Sequence variants of a minibinder against a carboxymuconolactone decarboxylase-like protein

The target is a carboxymuconolactone decarboxylase-like domain-containing protein from Arcobacteraceae.

Target sequence: MTGEDLKAVKALKEISEDSSLSKREKHLVGLAVTLTLGCTVCSTRRFTEALEDDISKKELIDLSDFVAITSAGVISRTALSSWDDNNDEICTDGTCSVS

Starting binder sequence: SELEEAYEDFMETADDFLDFLDDNEDDLPPDVVETYRLLVEAGKRVLAARVAAILSLQDAGIEDEGTRAAARNTRRNMRSHVNFLKEAKARLAQ

This is the structural model for those sequences.
Amino acid sequence: MTGEDLKAVKALKEISEDSSLSKREKHLVGLAVTLTLGCTVCSTRRFTEALEDDISKKELIDLSDFVAITSAGVISRTALSSWDDNNDEICTDGTCSVS
Amino acid sequence: SELEEAYEDFMETADDFLDFLDDNEDDLPPDVVETYRLLVEAGKRVLAARVAAILSLQDAGIEDEGTRAAARNTRRNMRSHVNFLKEAKARLAQ
């Protein structure tokens, strides 16, 4: 057990106990983070806990859609930045799909 | 590409796992089935959107470090899903 493990555990407990976020809000935020990071073990536990606290399947599917769209949006923003830098000559030779 | 191969493996594993759940639903606790279906559906949504965005960038010839890092991270996440689902299926089949 490292000092970082202990510090992170203490910080999480303190924030959760003092938070103005509802129990429902904490579940949704936690799932959004673990789904984005791709932690299957963490996401499975959080889905179990959310269902136990009466968050509906529909709400959890809707959350997953929102996480999906937001994640894709972040990735696509990089493309828009690159495209603006090369606006005059984008894909003129047809090699964009090969490299 | 490595990304497309990982995505195909993930989708095949996810669909196989859903078929296993459907075939064994009467023999498994309903809450376990519901949780794993949510995990698979969430994984499909998030990873499909990421793969689509990355492939669109690659098709446009955009292969900066950010795009490459996103591809590596997404492949890692898909492999993690595949391993998790195979282990879960084996455990549930006992």

All structures and effects described here are computed from models of the interface rather than measured.

The first mutant changes binder Ala42, which rests against target Leu35 and Phe47 from the binder's second helix, to Val. This is predicted to weaken binding. The mutant cannot be placed reliably on the target, possibly because a branched side chain needs more room than the site offers.

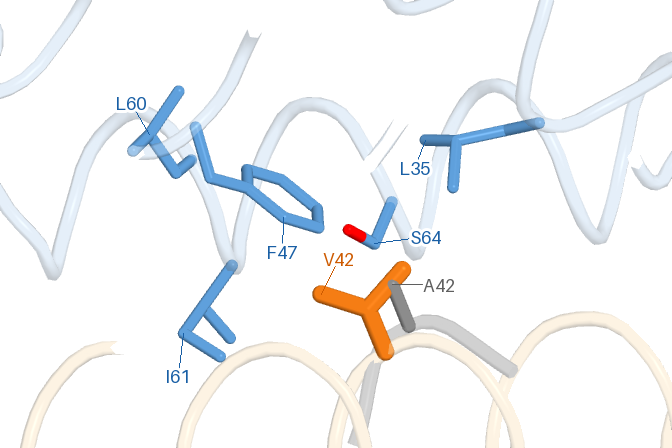
Binder Ala42 (gray) to Val (orange), with target Leu35, Phe47, Leu60, Ile61 and Ser64 in blue. These views use one predicted model apiece and draw its polar contacts as dashes; the discussion ignores those that don't recur across predictions.

Binder Arg45 to Trp is combined with Ala60 to Met. Arg45 touches target Ile61 and Ser64 and forms a salt bridge with Asp65, whereas Ala60 has no consistent partner. The mutant is predicted to bind worse, and its position is uncertain. Loss of the charge pair is a plausible cause, although the two mutations cannot be separated.

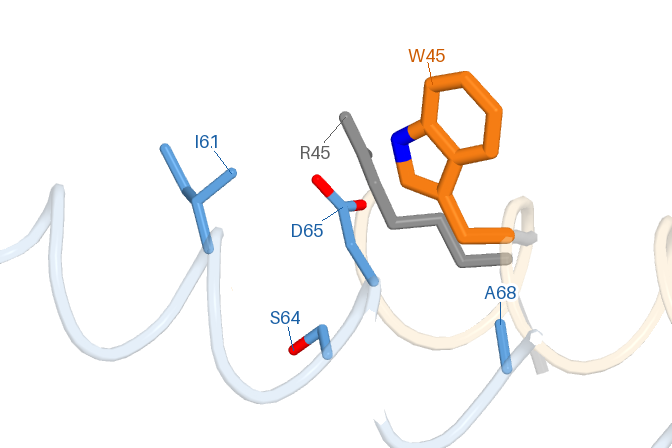
Binder Arg45 to Trp, with target Ile61, Ser64, Asp65 and Ala68.

In the binder's third helix, Ser80 to Asn alters a residue that only grazes target Gly38 and Thr40. The mutation is predicted to be advantageous, and this mutant becomes the parent sequence, on which further mutations are made and judged. Asn80 has no steady partner on the target, so contacts do not explain the gain.

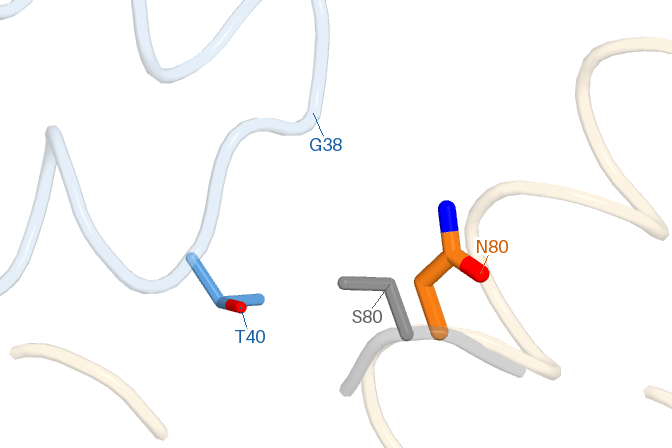
Binder Ser80 to Asn, near target Gly38 and Thr40.

Binder Glu34 to His and Leu38 to Phe lie one turn apart in the second helix. Glu34 touches target Leu51, and Leu38 sits among target Phe47, Leu51, Lys57, Leu60 and Ile61. Together the mutations are predicted to be severely damaging, and no dependable bound arrangement emerges. A rigid ring may fit this largely hydrophobic patch poorly, but His34 could also contribute.

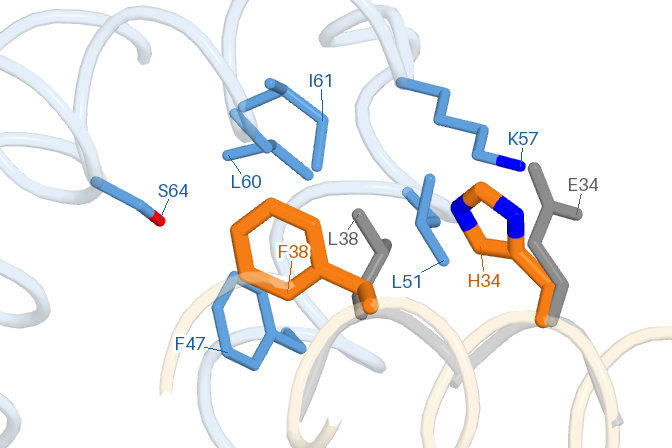
Binder Leu38 to Phe and Glu34 to His, overlaid on the parent's pose, with target Phe47, Leu51, Lys57 and Leu60.

Binder His81, which lies against target Thr40 from the third helix, is changed to Asn. Binding is predicted to weaken greatly. The model no longer settles on a clear placement, suggesting that the histidine ring supplies packing that a smaller amide cannot.

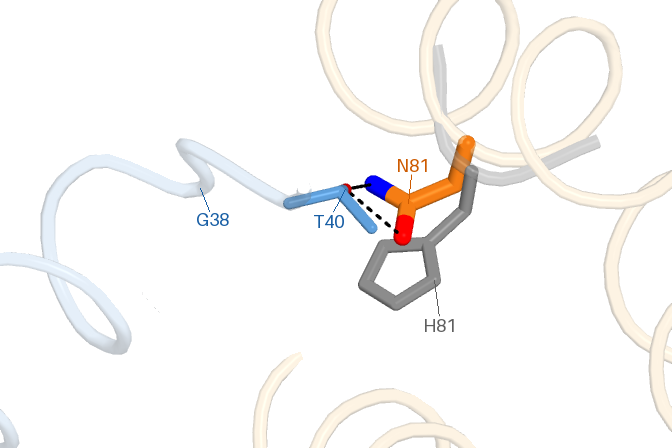
Binder His81 to Asn, with target Gly38 and Thr40.

Binder Ala49 to Thr enlarges a second-helix residue facing target Ala68. The mutation is predicted to be tolerated, without clear benefit, and is not kept. Thr49 additionally reaches target Ile69 and Ala72, while binder Arg45 loses target Ser64, so gains and losses may cancel.

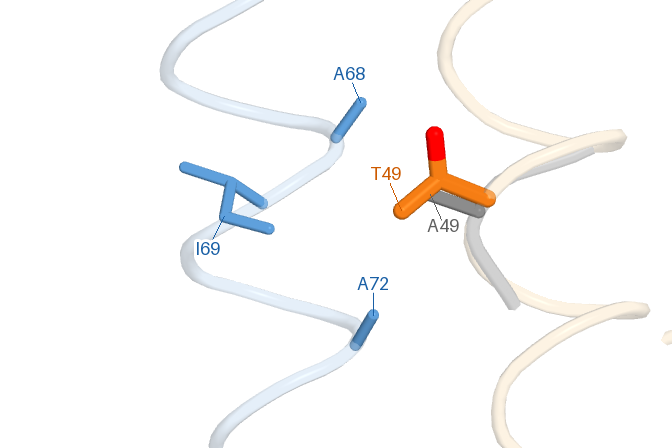
Binder Ala49 to Thr, with target Ala68, Ile69 and Ala72.

Binder Leu38 to Tyr is paired with Ile62 to Met. Leu38 occupies the patch around target Phe47, and Ile62, in the loop between the second and third helices, touches target Trp83. This mutant is predicted to bind worse. Met62 adds target Ala79 and Leu80, while Tyr38 trades target Leu51 and Lys57 for Leu31 and hydrogen-bonds to the target's Leu60 backbone. Binder Ala42 loses both its contacts, and binder Glu34 shifts from target Leu51 to Phe47 and a salt bridge with Lys57. The ring may disturb neighboring packing, though its effect is not isolated.

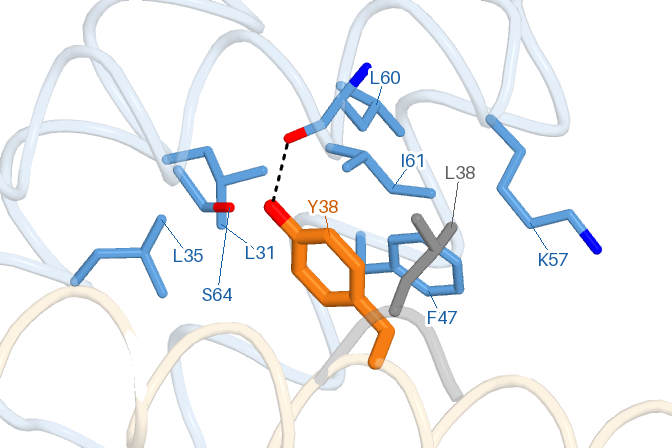
Binder Leu38 to Tyr, with target Leu31, Phe47, Leu60 and Ile61.

Binder Leu38 to Trp places a larger ring in the same patch, with no accompanying mutation. It is predicted to weaken binding. Trp38 contacts target Leu31, Leu35, Ser43, Phe47 and Leu60 and makes the same backbone hydrogen bond, but binder Glu34 again shifts and Ala42 again loses its partners. Aromatic residues here appear to make their contacts at their neighbors' expense.

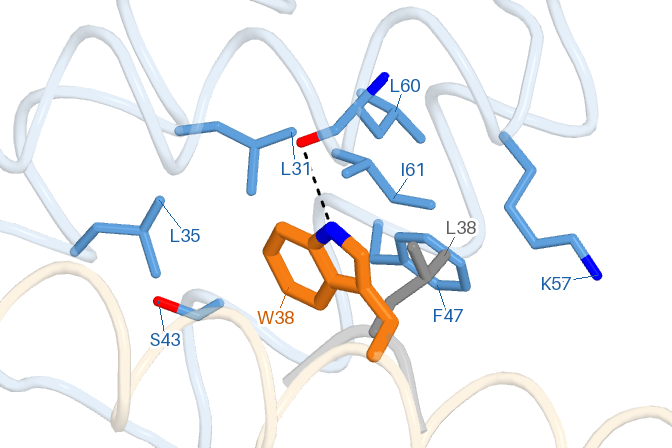
Binder Leu38 to Trp, with target Leu31, Leu35, Ser43, Phe47 and Leu60.

In the binder loop, Asp64 to Asn removes a charge that lightly brushes target Ala79, Ser82, Trp83 and Asn86. The mutant is predicted to bind better and becomes the parent sequence. Asn64 only skims target Ala79 and Ser82, but farther away binder Glu34 gains a salt bridge with target Lys57, and binder Leu39 meets target Ser43. A neutral amide may be easier to accommodate beside this uncharged surface.

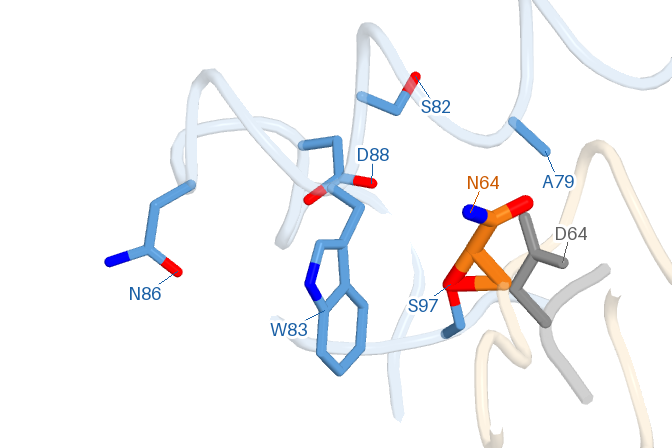
Binder Asp64 to Asn, with target Ala79, Ser82, Trp83 and Asn86.

Binder Gly66, early in the third helix and without a stable target contact, is changed to Ala. This is predicted to strengthen binding and is carried forward. The new methyl group lies against target Thr78 and Ala79, although the salt bridge to target Lys57 and a contact with target Leu80 disappear. Both the added packing and alanine's greater helix propensity may help.

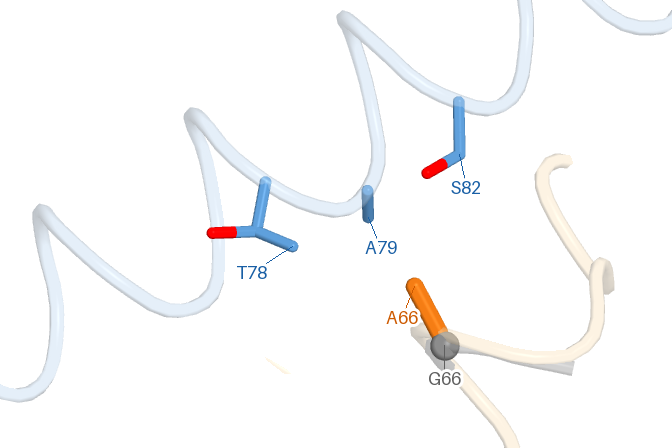
Binder Gly66 to Ala, with target Thr78, Ala79 and Ser82.

Binder Ala66 to Leu then extends the side chain facing target Thr78 and Ala79. Much worse binding is predicted, and Ala stays. Leu66 retains only the Thr78 contact, suggesting room for a methyl group but little more.

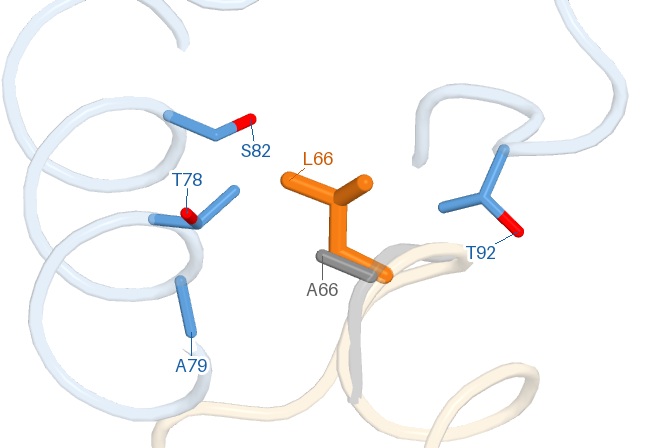
Binder Ala66 to Leu, with target Thr78, Ala79, Ser82 and Thr92.

Binder Val46 to Ser replaces a second-helix residue that covers target Val67 and Ala68. The mutation is predicted to be damaging. Ser46 makes only glancing contact with target Leu35 and Ala68, probably because it is too small and polar for this nonpolar surface.

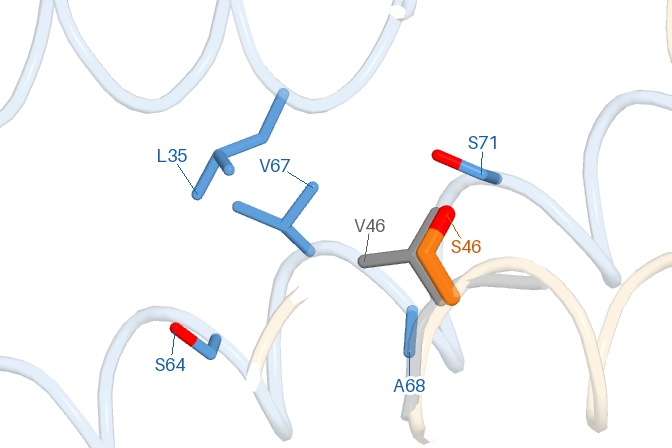
Binder Val46 to Ser, with target Leu35, Val67 and Ala68.

Binder Asp31 to Leu and Arg50 to Lys are introduced together in the second helix. Asp31 has no persistent contact, while Arg50 touches target Ile75 and hydrogen-bonds to the backbone of target Thr36. The pair is predicted to strengthen binding, and both enter the parent sequence. Binder Leu31 now meets target Thr48, Leu51 and Glu52, and binder Glu34 moves from target Leu51 to Lys57. Lys50 preserves the arginine's interactions and adds target Ser71. The new hydrophobic coverage is a reasonable explanation, but neither mutation can be credited alone.

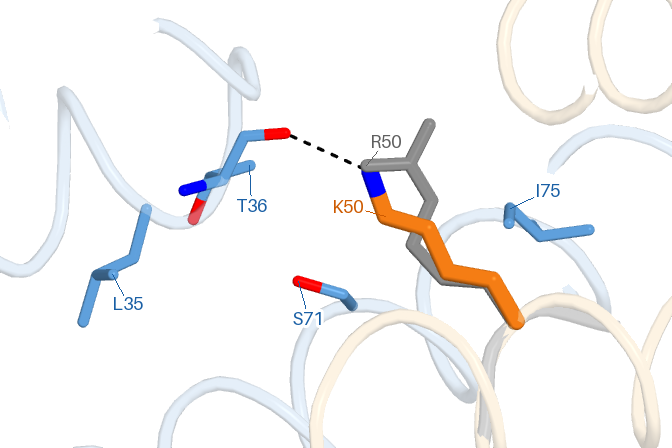
Binder Arg50 to Lys, with target Leu35, Thr36, Ser71 and Ile75.

Binder Thr67, a third-helix residue that scarcely reaches target Ala79, is changed to Arg. Predicted binding is essentially unchanged, and the parent sequence is retained. Arg67 remains just as peripheral, which may explain the tolerance. Nearby binder residues gain contacts with target Leu80 and Trp83 to no evident advantage.

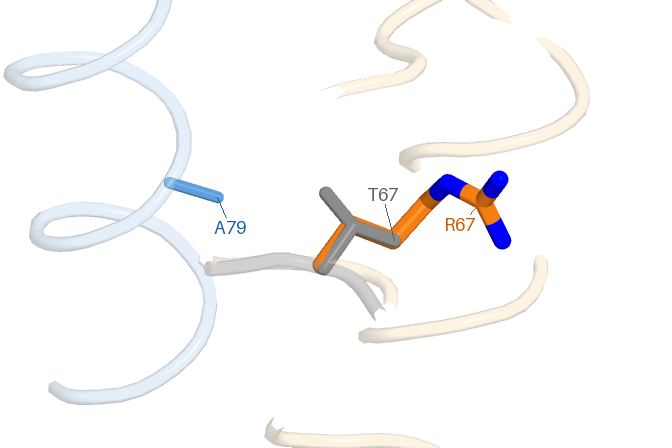
Binder Thr67 to Arg, with target Ala79.

Binder Glu34 to Leu is combined with the reversion Asn64 to Asp. In the current parent sequence, Glu34 lies against target Lys57, and Asn64 hydrogen-bonds to the backbone of target Ala79. The mutant is predicted to bind far worse and has no reliable placement. The Asp side chain cannot donate a hydrogen bond, which fits the earlier preference for Asn, but removing the acid beside target Lys57 may also matter.

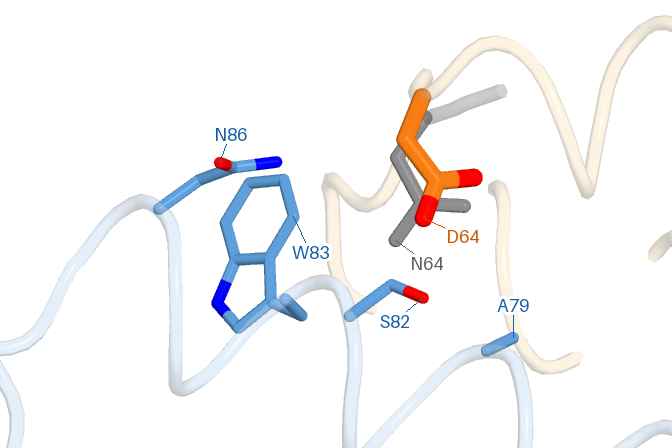
Binder Asn64 to Asp, overlaid on the parent's pose, with target Ala79, Ser82, Trp83 and Asn86.

Binder Ala42 to Ile returns to the position facing target Leu35 and Phe47. It is predicted to weaken binding sharply. Ile42 keeps both contacts and adds target Leu60, Ile61 and Ser64, but binder Asn77 loses its hydrogen bond to the backbone of target Leu37, and binder Glu34 slips from target Lys57 to Leu51. As with Val, the branched side chain probably crowds the site and unsettles the wider interface.

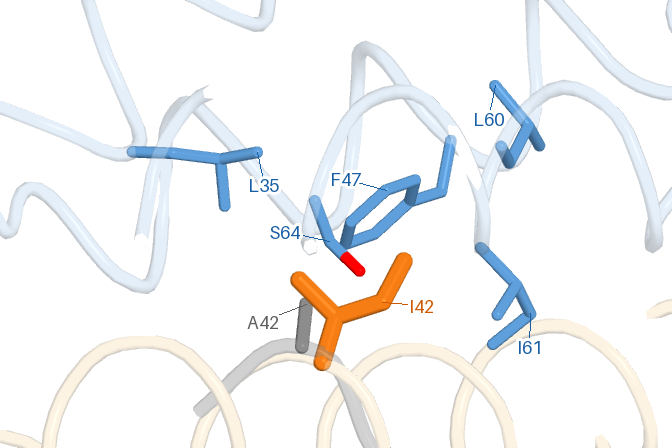
Binder Ala42 to Ile, with target Leu35, Phe47, Leu60, Ile61 and Ser64.

The best design carries Asp31 to Leu, Arg50 to Lys, Asp64 to Asn, Gly66 to Ala and Ser80 to Asn. It is predicted to bind far better than the starting binder, with a confidently modelled interface.

Final binder sequence: SELEEAYEDFMETADDFLDFLDDNEDDLPPLVVETYRLLVEAGKRVLAAKVAAILSLQDAGIENEATRAAARNTRRNMRNHVNFLKEAKARLAQ

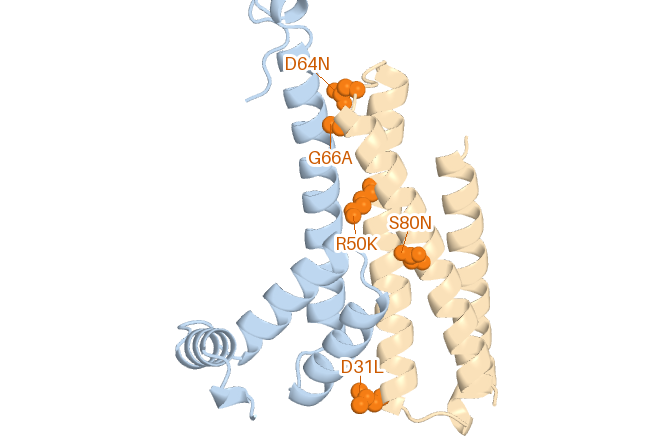
The final complex, with the target pale blue, the binder pale orange and side chains that differ from the start as orange spheres.

Overall, the predictions favor a binder whose second helix presents closely fitted aliphatic side chains: Leu38 and a small Ala42 around target Phe47, Val46 against target Val67 and Ala68, and possibly Leu31 beside target Leu51. Long basic residues accompany this stripe, with binder Arg45 pairing with target Asp65 and binder Lys50 reaching the backbone of target Thr36. In the binder's loop and third helix, the favored residues are a neutral Asn64 and a compact Ala66 near target Ala79, His81 against target Thr40 and, for unclear reasons, Asn80.

The predictions argue against aromatic rings at binder position 38, added bulk at 42 or 66, a small polar residue at 46 and Asn at 81. Additional contacts are not enough in themselves, and larger side chains fare poorly where they appear to displace their neighbors.